The target was a GIY-YIG domain-containing protein from unclassified Candidatus Omnitrophota.

Target sequence: MAISYLLEIENEREKYIKIGGLGRLKFKKGTYIYVGSAKRNLIHRIKRHLRKEKKYFWHIDYFLKEKQVKIKRVWKTSEEECQVAAFLSGYAETVERFGSSDCKCRGHLFYVNSQNLSSLLKRIKADEIQI

Starting antibody Fv, numbered sequentially along each chain: VH: QVQLVESGGGVVQPGRSLRLSCAASGFTLSDYNMHWVRQAPGKGLEWVAVMWIFEGNFDYVDSVKGRFTISRDNSKNTLYLQMNRLRAEDTAVYYCARIQWGKKFSSTDDDDDARDVWGQGTTVTVSS VL: DIQMTQSPSSLSASVGDRVTITCRASQGVNDFFGWYQQKPGKAPKRLIYAVDYLESGVPSRFSGSGSGTEFTLTISSVQPEDFVTYYCLQDRNSRSTFGGGTKVEIK

Folding the sequences together gives this model.
């Protein structure tokens, strides 16, 4: 069974970033949530996201390679990845088509108001992962 | 074109039941939190219930808990409100609604997913 | 539950007037707050979401402001079609609450 995870990401400076085939997008300063899932070895997947030295494979890799972009916290949930993404799209700004090339979701990266984050995470039943 | 159409309202005696339907077109119901909102004659809007995206999560206004049940049928793209043990104070126009607060991060104004969508309502009258 | 106290319950205005409607929450409310307009016999129509973002197609004479527990809808120059009823809505913790409504009447 896959486990869904959320990366709580801080972008410390507004910048235009090339995201693979999506092209160059402007990323505002602030808090982002990325939703993914892993069938096995969730911790290995998270450690890969934490490394700056890696080949580009996912859209999130382009964003995370930026020096001003840092993973602040990591969360997990038993809710399905696309349902979590659909929920967040109703409460936060969706980066369209980000990380969703093989599903019907609008996107899996969200720009969130940090003051709303705890209430959204509670509704998602997200638990923090200690890394 | 996104649309919500309610049906199933009518005139019933107190203590009876009705089931309201809300048929969605132009979008997939199960991808959104869906709401029922009612308005008694000459009164304001009252939120009644929400159906969350997440597997069978629901919430209700206290006055209908234990009497009303929200549900959906994904194969028919239809939301329901089963109303049991109806009371005179349940008399209202009942709306279903898709209420969204999110917006597109870096695209145009035609973000259908950010749009608020309401049906035209169905009338329930509970009288003896 | 968060109680929303909307004021005034009614007001009279002339075409061209500036109109201000206020909602106060019993507890702090996040950005999940908006303003609705309702014409007689019609479903509500959202004017403003996320406190101050105009819905597509809503005239720029409408604006929203506020934070925490106090929120304001302003109509900068009231037009004949604006003499209808307005409601605020908050959606913190998924138990939505409407204000009691404000009927804007022609003087």
């Amino acid at each position: 069974m896959a486990i869904s995870y959320l990366l709580e990401i801080e972008n410390e400076r507004e910048k235009y970033i090339k995201i693979g085939g999506l092209g160059r997008l402007k990323f505002k300063k602030g808090t982002y949530i990325y939703v993914g899932s892993a069938k096995r070895n969730l911790i290995h997947r998270i450690k890969r996201h934490l490394r700056k030295e890696k080949k580009y494979f996912w859209h999130i890799d382009y964003f995370l390679k930026e020096k001003q972009v840092k993973i602040k916290r990591v969360w997990k949930t038993s809710e399905e990845e696309c349902q979590v993404a659909a929920f967040l799209s109703g409460y936060a700004e969706t980066v369209e088509r980000f990380g969703s090339s093989d599903c019907k979701c609008r996107g899996h990266l969200f720009y969130v108001n940090s003051q709303n984050l705890s209430s959204l995470l509670k509704r998602i039943k997200a638990d923090e992962i200690q890394i | 074109q996104v649309q919500l159409v309610e049906s199933g309202g009518g005139v019933v005696q107190p203590g009876r039941s009705l089931r309201l339907s809300c048929a969605a077109s132009g979008f997939t119901l199960s991808d959104y939190n869906m709401h029922w909102v009612r308005q008694a004659p000459g009164k304001g809007l009252e939120w009644v219930a929400v159906m969350w995206i997440f597997e069978g999560n629901f919430d209700y206004v206290d006055s209908v808990k234990g009497r009303f049940t929200i549900s959906r049928d994904n194969s028919k793209n239809t939301l329901y409100l089963q109303m049991n043990r109806l009371r005179a104070e349940d008399t209202a126009v009942y709306y279903c609604a898709r209420i969204q607060w999110g917006k597109k991060f870096s695209s145009t104004d035609d973000d259908d997913d950010a749009r608020d969508v309401w049906g035209q309502g169905t009338t329930v009258t509970v009288s003896s | 539950d968060i109680q929303m106290t909307q004021s005034p319950s009614s007001l009279s205005a002339s075409v061209g007037d500036r109109v201000t409607i206020t909602c106060r929450a019993s507890q702090g409310v996040n950005d999940f707050f908006g303003w609705y307009q309702q014409k007689p016999g019609k479903a509500p129509k959202r004017l403003i979401y996320a406190v101050d973002y105009l819905e597509s197609g809503v005239p720029s004479r409408f604006s929203g402001s506020g934070s925490g527990t106090e929120f304001t809808l302003t109509i900068s120059s009231v037009q004949p079609e604006d003499f209808v009823t307005y409601y605020c809505l908050q959606d913190r913790n998924s138990r939505s609450t409407f204000g009691g409504g404000t009927k804007v009447e022609i003087k």

All structures and binding outcomes here were predicted by computer, not measured.

Trial 1 introduced heavy W52→Y/F105→Y. With these installed, the binder was predicted to be inferior. In CDR-H2, W52 had rested against target F87 and R123, whereas tyrosine only grazed R123. In CDR-H3, Y105 kept most of the phenylalanine's packing and added hydrogen bonds to target Y32 and the K26 and K28 backbone, but lost target F27. Extra hydrogen bonds evidently did not guarantee a gain, and neither mutation was kept.

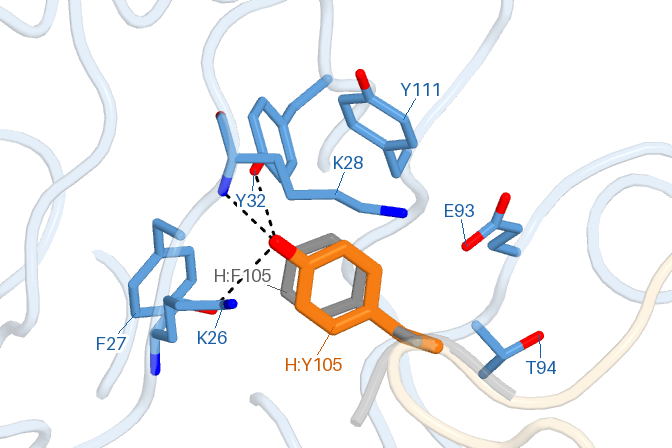
Heavy F105→Y among target K26, F27, K28, Y32 and Y111, with the old side chain gray, the new one orange and target residues blue. Here and below, any dashes link polar atoms that lie close in one sampled model; some don't hold up in repeat predictions, and the text doesn't count them.

Trial 2 made heavy F54→M/W101→H, and predicted binding fell far below that of the parent sequence, the best design so far. F54 had covered target E79, Q83, V84, F87, R123 and I124, while W101 had lain against target Y91. The variant could not be placed reliably, so its contacts were unknown. Giving up two large hydrophobic rings at once may have cost too much buried surface.

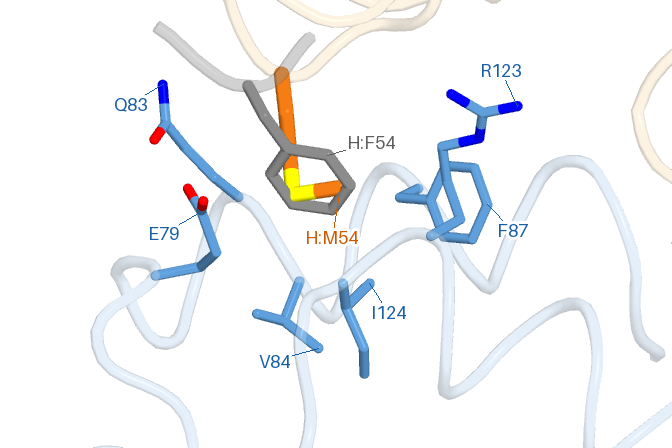
Heavy F54→M with target E79, Q83, V84, F87, R123 and I124.

When heavy A114→Y and light R92→Y were made in trial 3, predicted binding rose sharply. Neither original residue had touched the target consistently. Heavy Y114, in CDR-H3, now packed against target T94, E96 and R106 and hydrogen-bonded to E96. Light Y92, in CDR-L3, settled against target S119. Tyrosine offers both a broad ring and a polar tip, and the added surface apparently outweighed the loss of salt bridges from heavy D111 and D113 to target R106. This variant became the parent sequence.

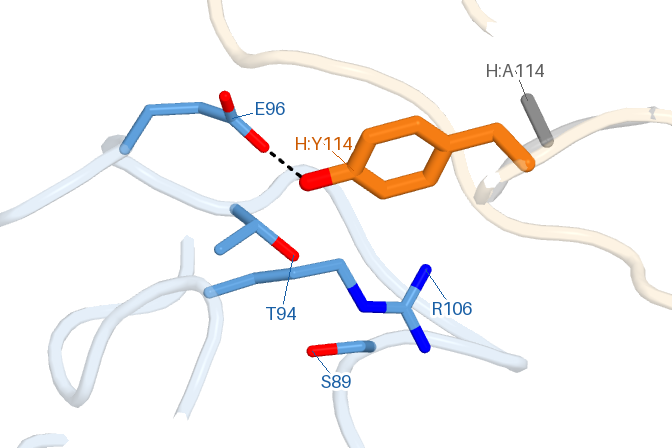
Heavy A114→Y with target S89, T94, E96 and R106.

With heavy S106→N and light D31→S installed in trial 4, the model indicated a superior binder. Heavy residue 106 exchanged a backbone hydrogen bond to target E93 for a bond to the backbone of target K26. In CDR-L1, D31 had bonded to target N113 and N116, whereas serine held N116 alone, through both side chain and backbone. These neutral polar residues may have fitted their partners better, although their contributions could not be separated. Both were carried forward.

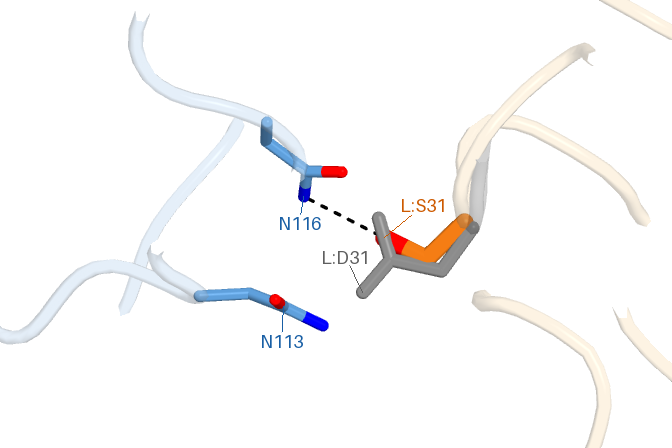
Light D31→S with target N113 and N116.

Trial 5 made heavy G102→D/K103→P: predicted binding was far down against the parent sequence. These CDR-H3 residues had formed backbone-to-backbone hydrogen bonds with target G90, A92 and T94, and the variant had no dependable binding geometry. Proline lacks an amide hydrogen to donate, and aspartate adds bulk and charge where glycine allows close approach. Either could have disrupted the pairing.

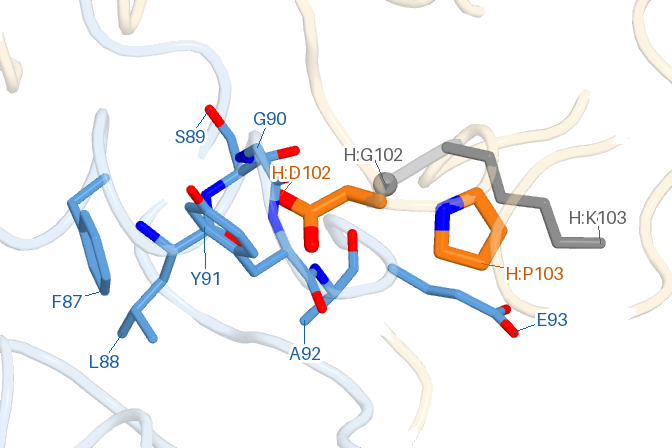
Heavy G102→D/K103→P laid onto the parent sequence's pose, beside target F87 through E93.

When trial 6 introduced heavy K103→Y and light N30→D, predicted binding went down. Y103 preserved the backbone pairing and hydrogen-bonded to target E93, but removed a positive charge beside that glutamate. Light D30 traded a bond to the target Q115 backbone for one to target S119. The contacts did not clearly explain the decline, though the shift toward negative charge may have contributed.

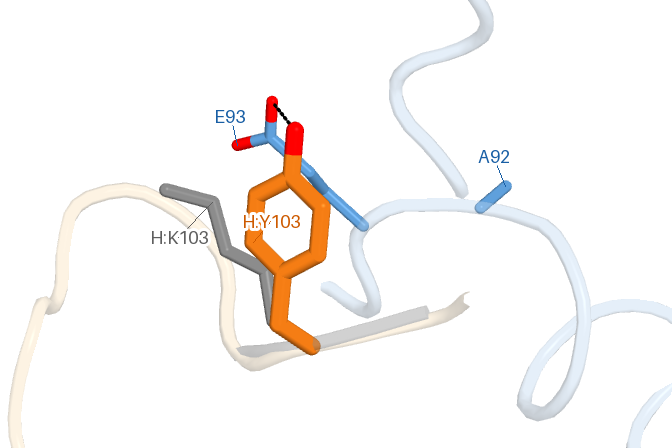
Heavy K103→Y with target A92 and E93.

With heavy F54→L/Y114→F and light N30→E installed in trial 7, the binder was expected to be inferior. L54 no longer reached target V84. F114 kept target T94 and R106 but, lacking a hydroxyl, lost its hold on E96. Light E30, like aspartate before it, bonded to target S119 in place of Q115. The missing hydroxyl was one plausible cause among the three changes.

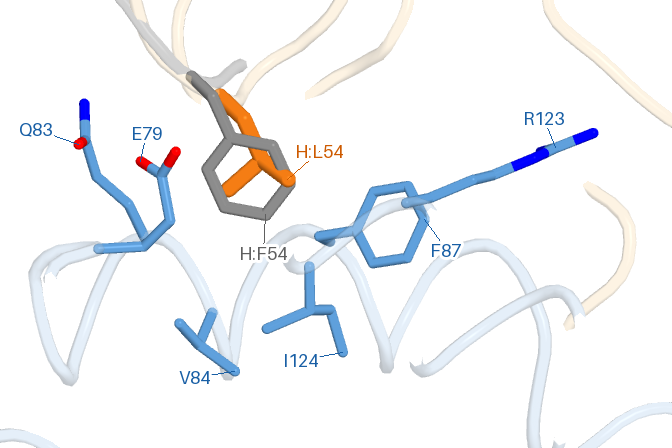
Heavy F54→L with target E79, Q83, V84, F87, R123 and I124.

Trial 8 made heavy G102→I/N106→Q, leaving predicted binding far below the parent sequence. No trustworthy pose emerged to show whether the bonds to target G90 and K26 survived. Glutamine only lengthened an amide side chain, whereas isoleucine put a branched group where two backbones met. Both replacements of G102 had now accompanied a large loss, suggesting little room there, although neither was tested alone.

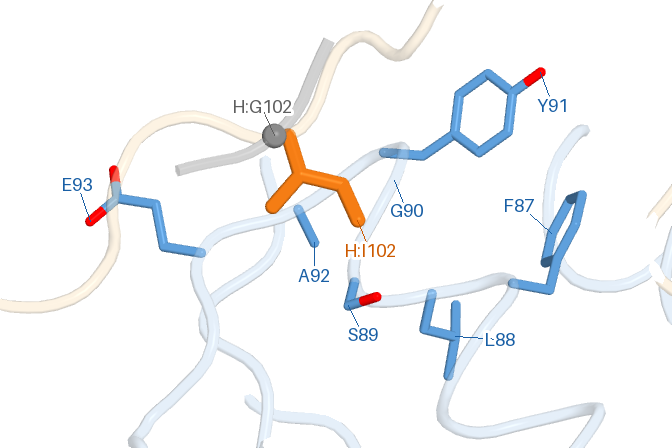
Heavy G102→I laid onto the parent sequence's pose, beside target F87 through E93.

When heavy D31→T/W52→Y was made in trial 9, predicted binding stayed about level. Residue 31, in CDR-H1, only brushed target A86 in either form. Y52 replaced the tryptophan's packing against target R123 with a hydrogen bond to it. The parent sequence was retained, but this apparent tolerance of Y52 made F105→Y the likelier liability in trial 1.

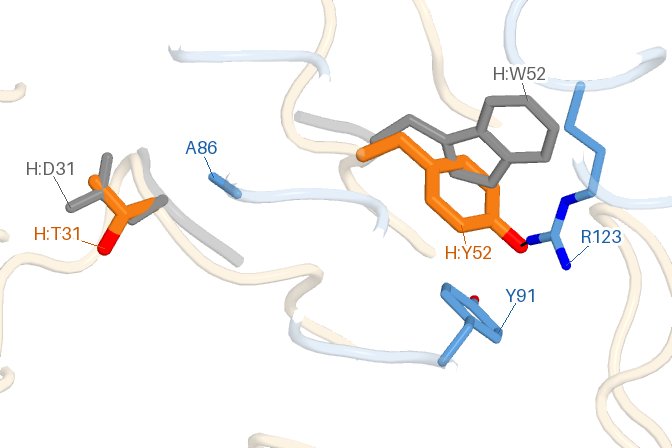
Heavy D31→T/W52→Y with target A86, Y91 and R123.

With heavy F54→M/F105→L installed in trial 10, the prediction was for an inferior binder. M54 retained target E79 and F87 but let go of Q83, V84 and I124. L105 kept its backbone bond to target T94 but lost the aromatic target residues F27 and Y32. Both replacements were hydrophobic, so the loss probably reflected shape: neither covered its patch as the flat ring had.

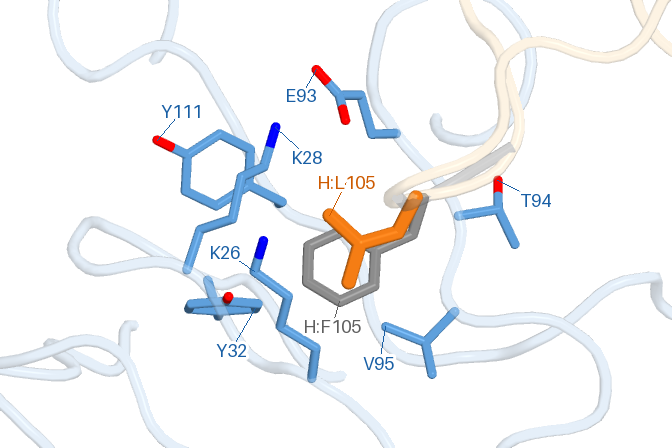
Heavy F105→L with target K26, K28, Y32, E93, T94, V95 and Y111.

Trial 11 made heavy W52→D/Y114→E: predicted binding was down relative to the parent sequence. D52 formed no salt bridge with target R123, against which tryptophan had packed, and only skimmed target F87. E114 lost all the tyrosine's steady contacts, perhaps repelled by target E96. A nearby arginine at each site was apparently not enough for an acid to substitute for a ring.

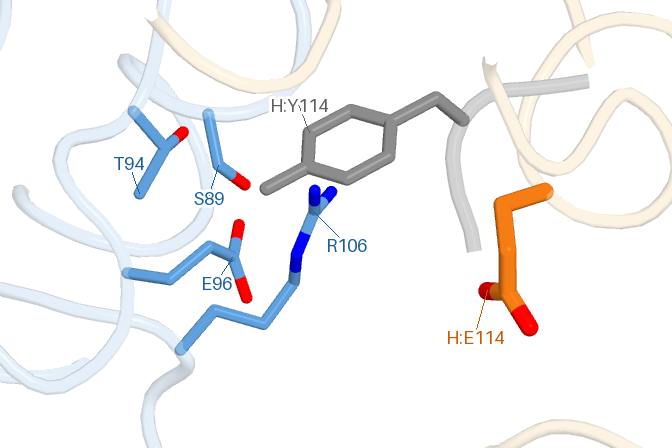
Heavy Y114→E with target S89, T94, E96 and R106.

When trial 12 introduced heavy I53→P/F54→L and light S31→T, predicted binding barely moved. P53 kept target A86 and F87 but lost Q83, and light T31 kept one of the two bonds to target N116. This time L54 matched all the phenylalanine's contacts, including target V84, while heavy W52 gained contacts with target F87 and Y91. Leucine could thus serve at position 54 in a suitable setting, but the parent sequence stood.

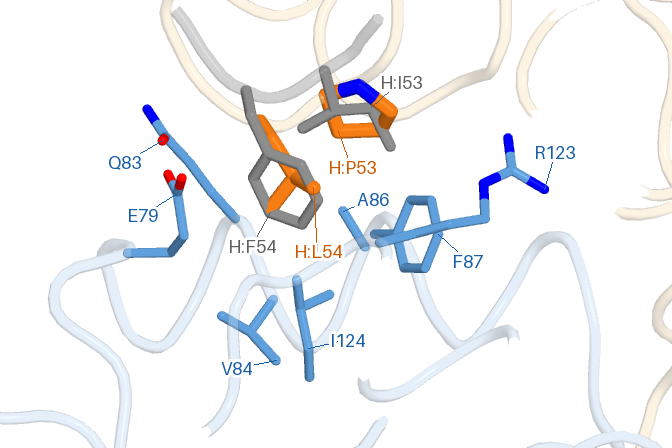
Heavy I53→P/F54→L with target E79, Q83, V84, A86, F87, R123 and I124.

With heavy W52→Y/N57→T and light N30→G installed in trial 13, the binder was predicted to be superior. Y52 packed against target F87 as well as R123, and T57 turned a glancing contact with target K125 into a hydrogen bond. Light G30 largely gave up target Q115 and N116. Elsewhere, light D91 gained a salt bridge to target R123, and light Y92 a hydrogen bond to target S118. Since W52→Y had brought no gain in trial 9, the benefit probably depended on the other mutations or on the combination. All three entered the parent sequence.

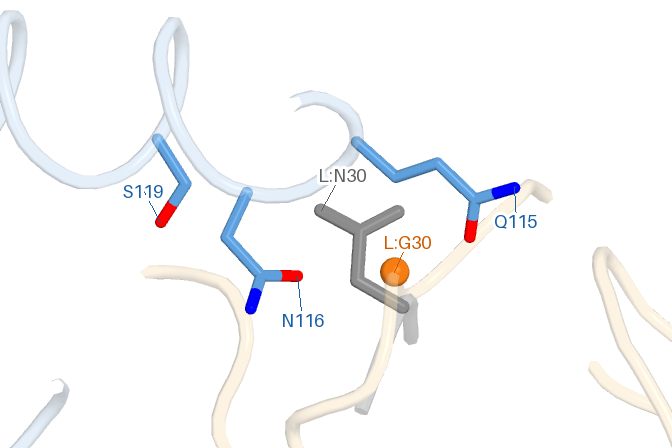
Light N30→G with target Q115, N116 and S119.

Trial 14 made heavy L29→I/W101→F, and predicted binding was flat against the parent sequence. Residue 29 had no steady target contact in either form. F101 reproduced both the tryptophan's backbone bond to target G90 and its packing against target Y91, suggesting that a single hydrophobic ring sufficed. The mutations were not adopted.

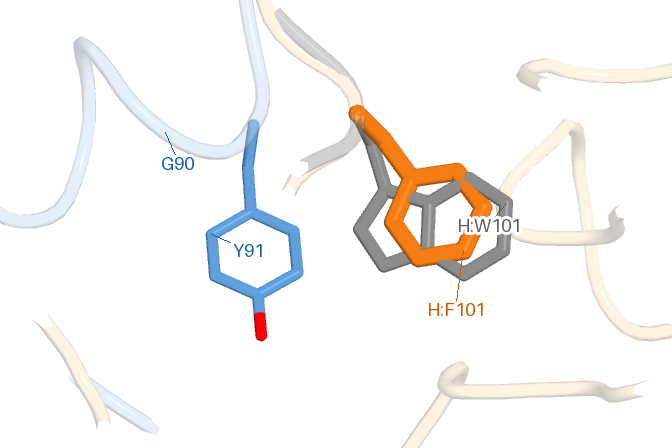
Heavy W101→F with target G90 and Y91.

When light Y53→F/D91→Y was made in trial 15, predicted binding declined. Residue 53, in CDR-L2, scarcely met target E93 before or after. Light D91, however, had hydrogen-bonded to target Y91 and formed a salt bridge with target R123. Its replacement packed against that target tyrosine and kept a backbone bond to R123, but lost both polar side-chain interactions. A carboxylate seemed to suit this site better than a ring.

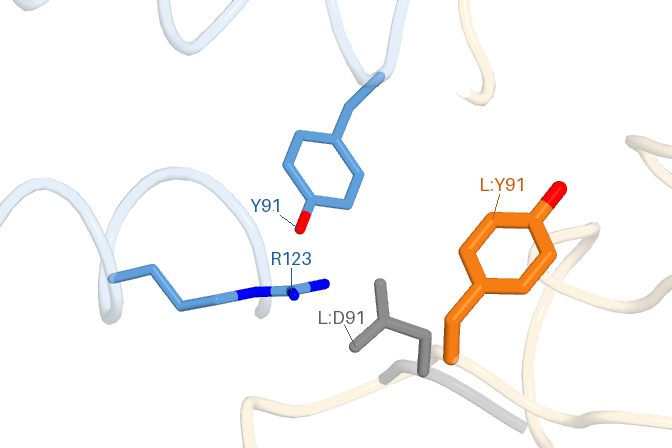
Light D91→Y with target Y91 and R123.

With heavy F54→Y and light D91→N/Y92→A installed in trial 16, the modelled binder was far inferior. Heavy Y54 lost target V84. Light N91 kept the hydrogen bonds but, being neutral, lost the salt bridge to target R123. Light A92 retained only a backbone bond to target S119, surrendering the packing there and the bonds to S118 and R123. Heavy T57 also released target K125. The large drop probably reflected several losses together.

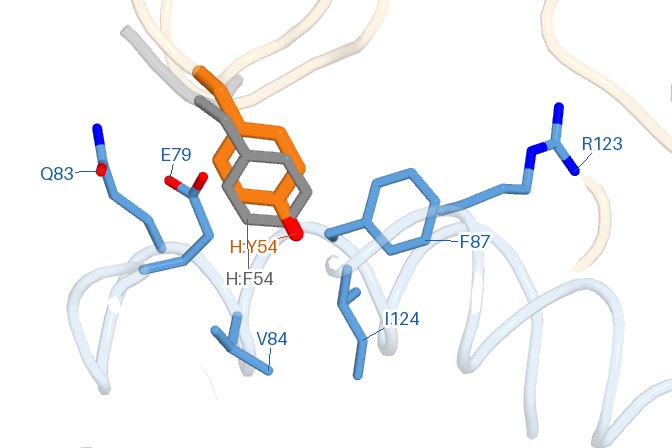
Heavy F54→Y with target E79, Q83, V84, F87, R123 and I124.

The best design overall was that of trial 13, carrying heavy W52→Y/N57→T/S106→N/A114→Y and light N30→G/D31→S/R92→Y. Its interface was modelled with confidence, and it was predicted to bind far better than the starting antibody.

Final sequence: VH: QVQLVESGGGVVQPGRSLRLSCAASGFTLSDYNMHWVRQAPGKGLEWVAVMYIFEGTFDYVDSVKGRFTISRDNSKNTLYLQMNRLRAEDTAVYYCARIQWGKKFNSTDDDDDYRDVWGQGTTVTVSS VL: DIQMTQSPSSLSASVGDRVTITCRASQGVGSFFGWYQQKPGKAPKRLIYAVDYLESGVPSRFSGSGSGTEFTLTISSVQPEDFVTYYCLQDYNSRSTFGGGTKVEIK

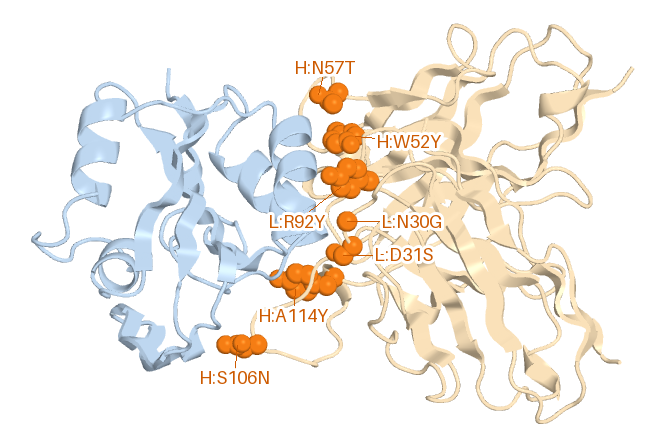
The final complex, with the target pale blue, the binder pale orange and side chains that differ from the start as orange spheres.

Taken together, the predictions favored a CDR-H3 whose backbone paired with target G90, A92 and T94 through heavy residues 101 to 103 and 105, with glycine at 102 and tryptophan or phenylalanine at 101 against target Y91. They favored phenylalanine at heavy 105 for the patch around target F27, Y32, V95 and Y111, and tyrosine at heavy 114 to meet target E96 and R106. The target's helical surface around V84, F87 and I124 suited phenylalanine, or sometimes leucine, at heavy 54, with an aromatic neighbor at 52. On the light chain, the preferred residues were aspartate at 91 for target Y91 and R123, and tyrosine at 92 for target S118 and S119. Small residues at light 30 and 31 near target N116, threonine at heavy 57 and asparagine at heavy 106 accompanied further predicted gains.

Because every trial combined mutations, the warnings were also inferences. The predictions argued against a side chain at heavy 102, proline at heavy 103, methionine or tyrosine at heavy 54, replacing the phenylalanine at heavy 105, acids at heavy 52, heavy 114 or light 30, and removing either the charge at light 91 or the ring at light 92.